Interviewer: The target is an ester cyclase: MGTHENKATAVAVHTRAIPGNHGDALATLLGPGFRNHDTSPGCEGGVDALLAMMHWYDEAFEDQRVEVLHAVAEGDLVALHVELSARHTGFFRGVAPTGRRFRVREMHVLRFVEGQEVEHWCVRDESALVRALAHPAPVGAG

The starting minibinder is: MKEEHKKFIKEFKKEFPDLLKFIKKTYNIKNPLDRNKAFFKLADYFVLFYFQKYGEPPDFKDPEIHELATELVNVILDELA

Designer: All structures and outcomes here are computed, with each verdict resting on a model's assessment of the interface and not on a measurement.

Interviewer: What does p.Asp44Gln do to the binder?

Designer: The predicted effect is strongly negative. Binder Asp44 hydrogen-bonds to the target's Trp56 and Arg93 backbone, and lies against Phe91 and Phe92. Glutamine is longer and uncharged, which may spoil that fit, and the candidate cannot be placed reliably.

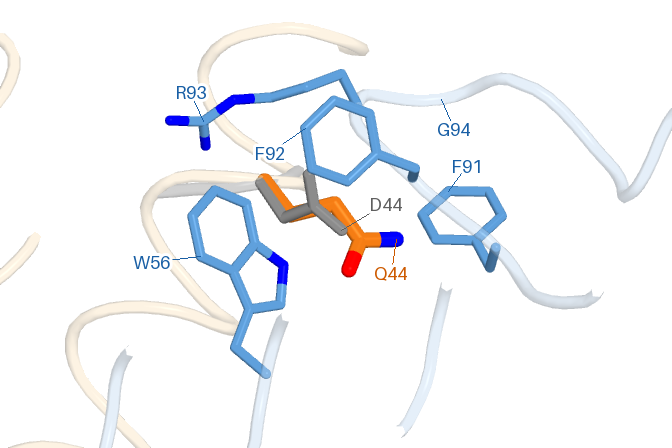
Binder p.Asp44Gln is overlaid on the earlier pose, with the old side chain gray, the new one orange, and target residues including Trp56 and Arg93 blue. These views use one predicted model apiece and draw its polar contacts as dashes; the text counts only contacts that most of the models share.

Interviewer: What about p.Phe40Asn with p.Asp44Asn?

Designer: Also strongly negative, with no dependable binding arrangement. Binder Phe40 nestles among target Cys43, Ala52, Met53 and Trp56, a nonpolar patch that a small amide probably covers poorly. Position 44 loses its charge too, so the blame cannot be divided.

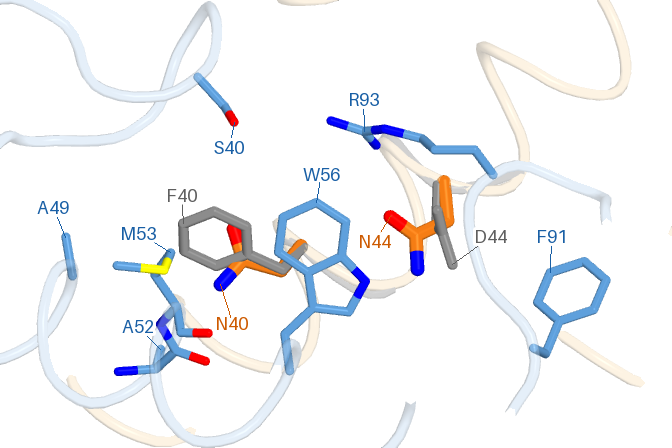
Binder p.Phe40Asn and p.Asp44Asn are overlaid on the earlier pose near target Met53, Trp56 and Arg93.

Interviewer: And p.Pro57Ile, in a binder loop?

Designer: The effect is positive, making this the running best. Proline has no consistent contact, whereas isoleucine reaches target Ser127 and Val130. Its branched hydrocarbon appears to extend the interface onto that target helix.

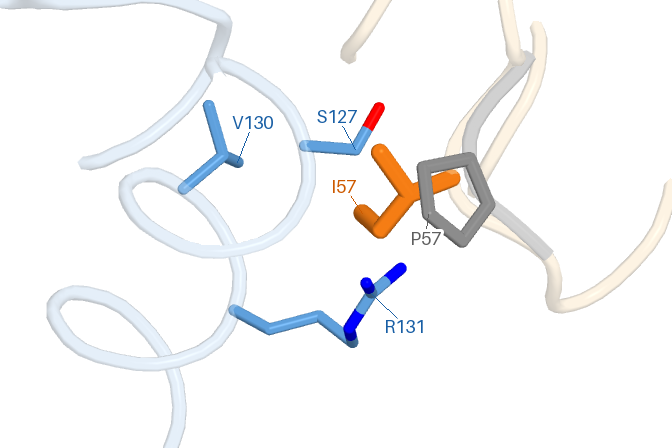
Binder p.Pro57Ile is shown with target Ser127, Val130 and Arg131.

Interviewer: Keeping Ile57, what follows from p.Asn36Val and p.Lys37Gln?

Designer: A large negative effect. In the binder's third helix, Asn36 rests on target Asp48 and Ala49, and Lys37 on target Ala52 and His55. The candidate's placement is uncertain, and either the lost amide or the lost charge could matter.

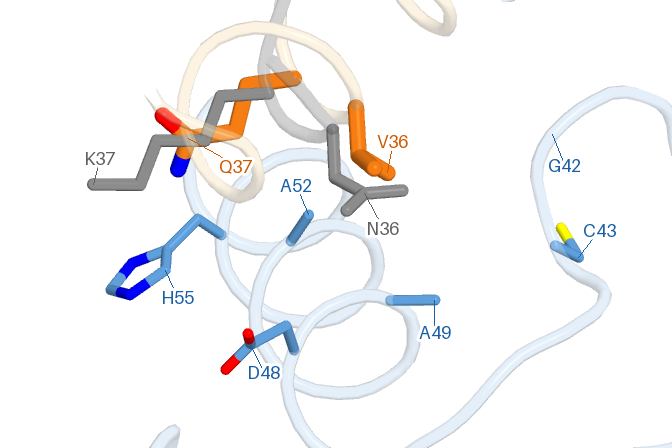
Binder p.Asn36Val and p.Lys37Gln appear beside target Asp48, Ala49, Ala52 and His55.

Interviewer: How do p.Phe40Trp and p.His66Asn fare?

Designer: The prediction is strongly negative, with no trustworthy complex. Tryptophan may be too bulky for the site that binder Phe40 fills, but His66, which meets target Pro41 from the binder's fourth helix, changes as well.

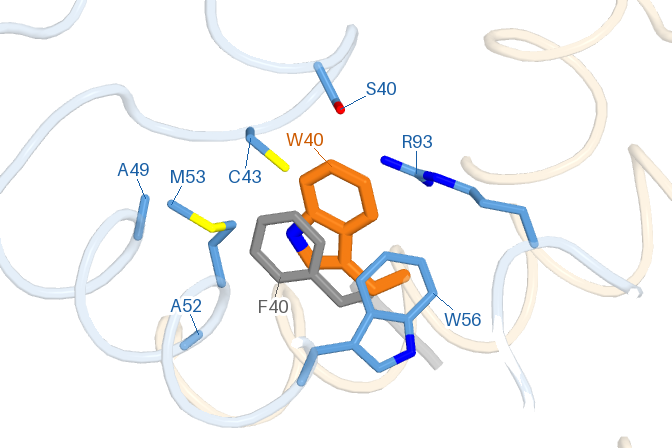
Binder p.Phe40Trp is drawn among target Cys43, Ala52, Met53 and Trp56.

Interviewer: What happens with p.Pro32Ser and p.Pro58Ala?

Designer: The effect is positive, and both join the running best. Binder Pro32 only grazes target Asp48, while serine's hydroxyl suits that acidic neighbour and a hydrogen bond forms. Position 58 just brushes target Ser127 either way. Elsewhere, binder Ala69 gains contact with target Pro41, and binder Asp44 loses some packing against target Arg93. The new bond is a plausible cause, though neither mutation is isolated.

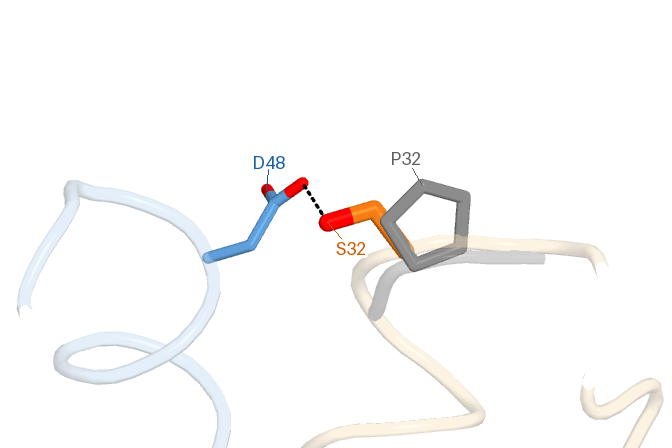
Binder p.Pro32Ser is shown beside target Asp48.

Interviewer: What about p.Asp44Leu with p.Ile57Met?

Designer: Strongly negative, and the binder's position becomes unclear. In the running best, Asp44 forms a salt bridge with target Arg93 besides its hydrogen bonds, and leucine's side chain can supply neither. Replacing Ile57, which sits against target Val130 and Arg131, may add to the cost.

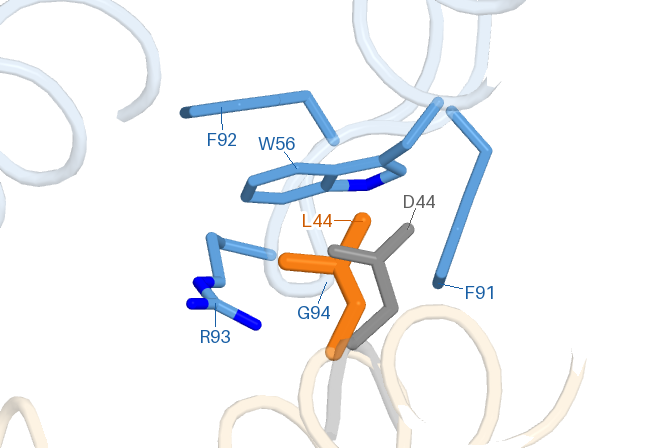
Binder p.Asp44Leu is overlaid on the earlier pose near target Trp56, Phe91 and Arg93.

Interviewer: And p.Phe40Tyr with p.Tyr45Leu?

Designer: That pair comes out negative. Binder Tyr40 keeps target Ala52, Met53 and Trp56 but loses Cys43, and binder Leu45 gives up tyrosine's contact with target Phe91. A hydroxyl in a nonpolar site and the loss of aromatic packing are both possible reasons.

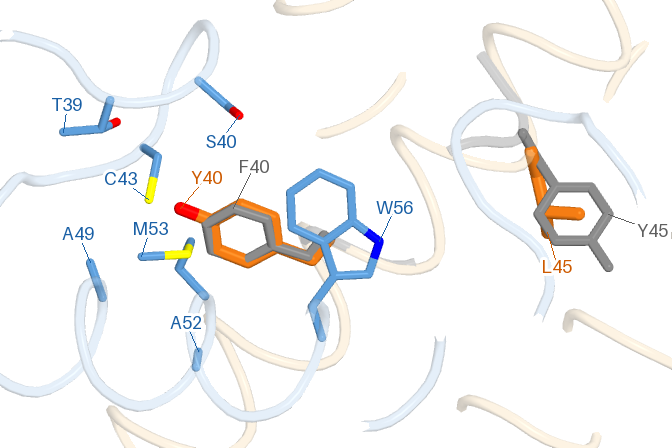
Binder p.Phe40Tyr and p.Tyr45Leu appear with target Cys43, Ala52, Met53 and Trp56.

Interviewer: What do p.Phe39Ala and p.Val47Ala do?

Designer: Their predicted effect is positive, so both carry forward. Binder Phe39 lies along the target loop from Ser40 to Cys43, which alanine scarcely reaches, while Ala47 still meets target Arg93. Binder Asp44 gains a backbone hydrogen bond with target Gly94, and binder Phe60 and Val73 pick up target Arg93 and Gly42 respectively, although binder Thr70 leaves target Pro41. Smaller side chains may let the helix settle better.

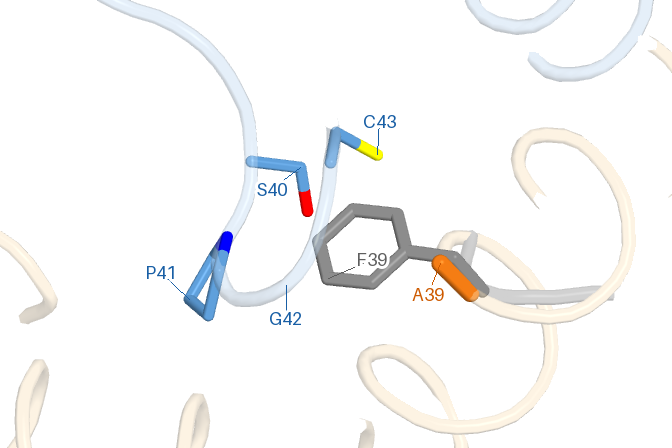
Binder p.Phe39Ala is shown with target Ser40, Pro41, Gly42 and Cys43.

Interviewer: How does p.Phe40Gln with p.Asp44Glu compare?

Designer: It is negative. Binder Glu44 preserves the Trp56 hydrogen bond and Arg93 salt bridge with the target, but loses the Gly94 backbone bond. Binder Gln40 hydrogen-bonds to target Ser40 and lets go of Met53. Keeping the acid may limit the damage.

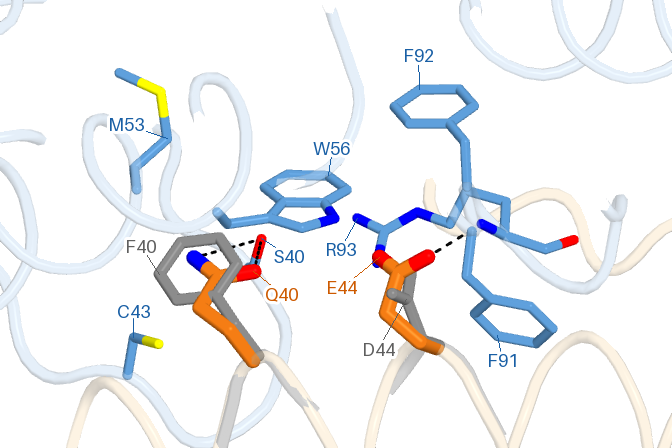
Binder p.Phe40Gln and p.Asp44Glu are drawn with target Ser40, Met53, Trp56 and Arg93.

Interviewer: What of p.Leu33Ala with p.Phe40Asn?

Designer: Negative again. Binder Leu33 covers target Asp48, Leu51 and Ala52, where alanine makes only glancing contact, and Asn40 retains just target Trp56. New hydrogen bonds from binder His66 and Thr70 to the target backbone apparently cannot offset the lost nonpolar packing.

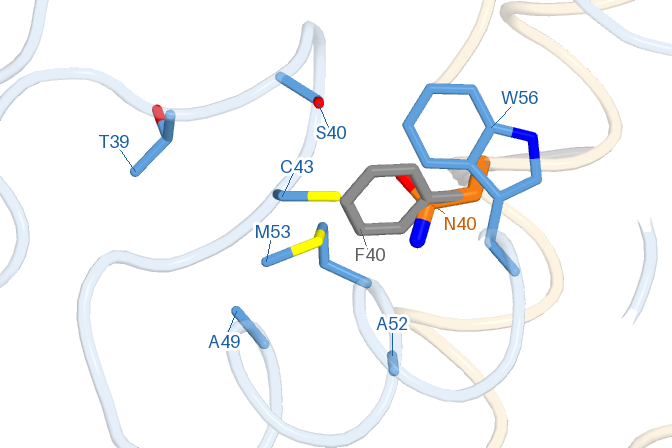
Binder p.Phe40Asn appears among target Cys43, Ala52, Met53 and Trp56.

Interviewer: And p.Ile29Met with p.Tyr50Phe?

Designer: The effect is neutral, so the running best stays. Neither position engages the target consistently, before or after. Binder Asp44's backbone bond to target Gly94 and binder Lys61's salt bridge to target Asp125 disappear, suggesting that neither is essential.

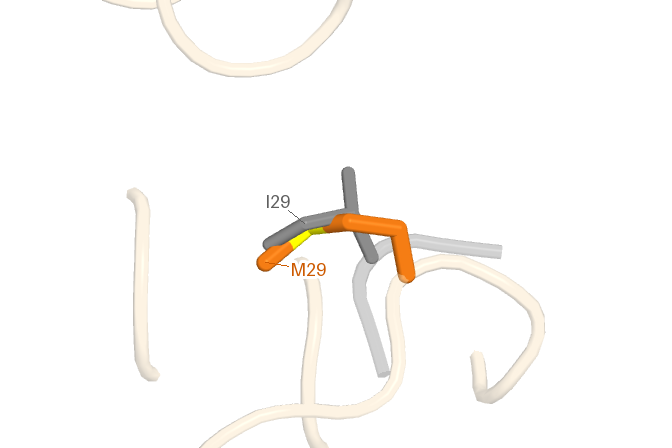
Binder p.Ile29Met is shown with no target residue near enough to draw.

Interviewer: What comes of p.His66Arg and p.Ala81Gln?

Designer: No appreciable change, and neither is kept. Binder position 66 trades packing against target Pro41 for a hydrogen bond to the Thr39 backbone, perhaps an even exchange. Position 81, at the binder's end, has no lasting contact in either form.

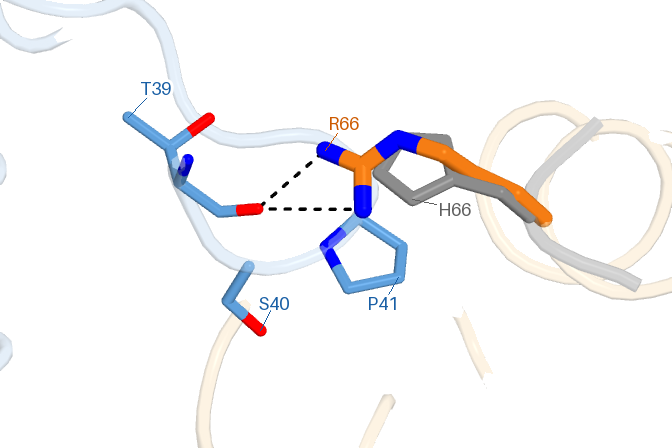
Binder p.His66Arg is drawn beside target Thr39, Ser40 and Pro41.

Interviewer: How about p.Asn36Met with p.Ala69Tyr?

Designer: The predicted effect is strongly negative. Methionine stays against target Asp48 and Ala49 but lacks the hydrogen bond that binder Asn36 now makes to the target's Glu44 backbone. Binder Tyr69 still touches target Pro41. The added bulk may shift the binder, since its salt bridge to target Arg93 and some packing on Asp48 and Gly94 also vanish.

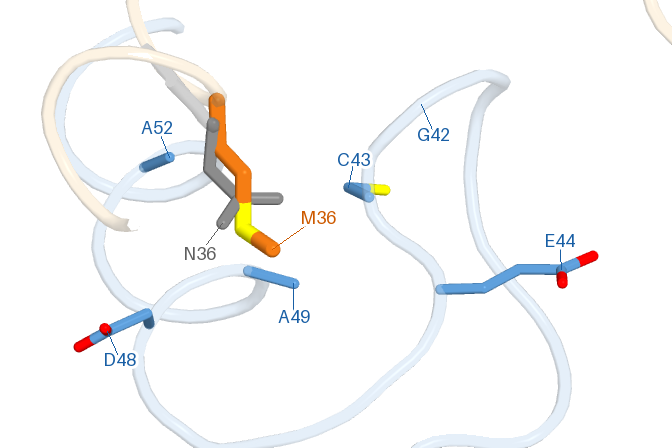
Binder p.Asn36Met appears with target Glu44, Asp48 and Ala49.

Interviewer: What happens with p.Tyr45Ile and p.Ala47Leu?

Designer: They are negative together. Binder Ile45 loses target Phe91, while Leu47 remains against target Arg93. Nearby, binder Asp44 loses its hydrogen bond to target Trp56, its packing on Phe91 and its salt bridge with Arg93. These neighbours may therefore influence how the acid sits.

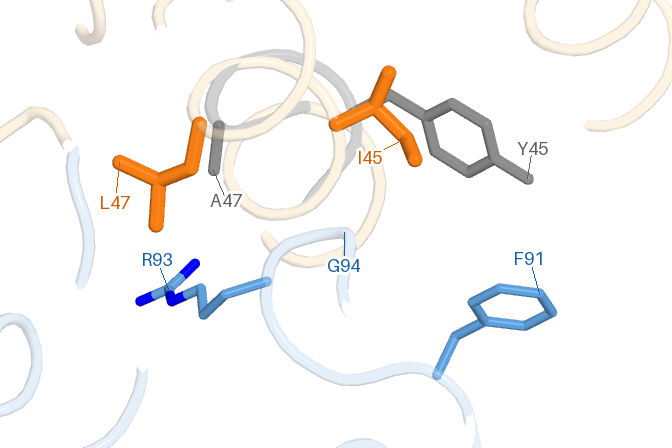
Binder p.Tyr45Ile and p.Ala47Leu are shown with target Phe91, Arg93 and Gly94.

Interviewer: And p.Ser32Tyr with p.Lys37Thr?

Designer: The prediction is negative. Binder Tyr32 touches target Asp48 without serine's hydrogen bond, and the short Thr37 hardly reaches target Ala52 and His55. Either loss could outweigh the contact that binder Asn36 gains with target Cys43.

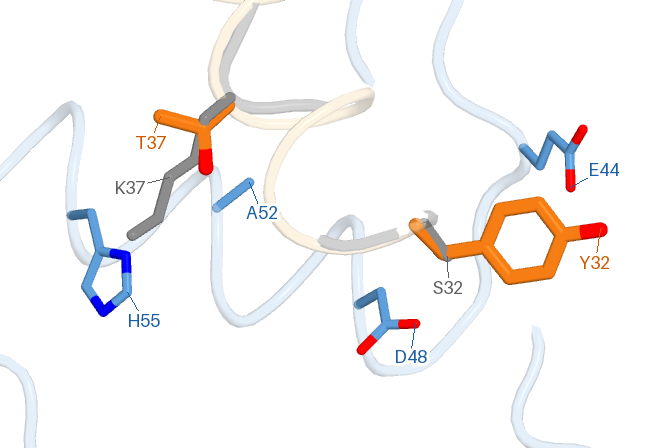
Binder p.Ser32Tyr and p.Lys37Thr are drawn near target Asp48, Ala52 and His55.

Interviewer: What about p.Asn36Ser with p.His66Arg?

Designer: Essentially neutral, leaving the running best in place. Binder Ser36 keeps only target Ala49, while Arg66 meets target Pro41 and bonds to the Thr39 backbone. Binder Leu33 gains a backbone hydrogen bond to target Asp48, and the bond to target Gly94 and salt bridge to Asp125 drop out. Asparagine's hydrogen bond seems dispensable here.

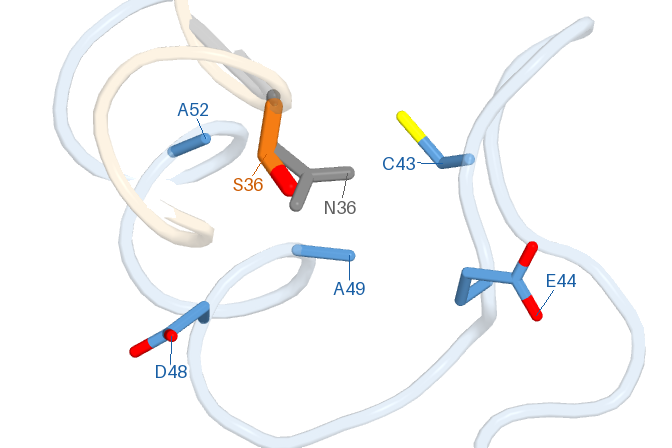
Binder p.Asn36Ser appears beside target Glu44, Asp48 and Ala49.

Interviewer: Which candidate ranks highest overall?

Designer: The one combining p.Pro32Ser, p.Phe39Ala, p.Val47Ala, p.Pro57Ile and p.Pro58Ala. Their predicted effect is strongly positive relative to the start, and the interface is modelled with confidence.

Its sequence is: MKEEHKKFIKEFKKEFPDLLKFIKKTYNIKNSLDRNKAAFKLADYFALFYFQKYGEIADFKDPEIHELATELVNVILDELA

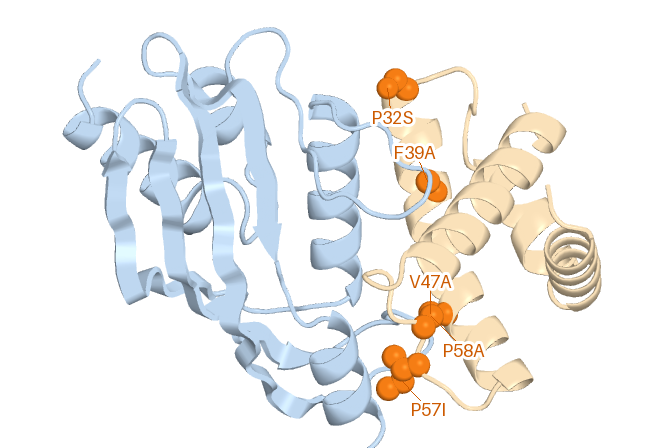
The final complex shows the target in pale blue and the binder in pale orange, with side chains that differ from the start as orange spheres.

Interviewer: What does this target want from a binder?

Designer: The predictions favor an interface carried by the binder's third helix, with a short acid, Asp44, facing target Trp56 and Arg93, and Phe40 filling the nonpolar patch around target Met53. Along that helix they favor a small hydrogen-bond donor at 32 for target Asp48, the reach of Leu33 and Lys37 around target Ala52, and aromatic Tyr45 against target Phe91. Alanines are preferred at binder 39 and 47, and isoleucine at 57 adds packing on target Val130.

They disfavor removing the charge at binder 44, polar or larger replacements at 40, aliphatic residues at 45, and added bulk at 36 and 69 together. Only p.Asp44Gln and p.Pro57Ile are assessed alone, so the other preferences are inferences from paired mutations.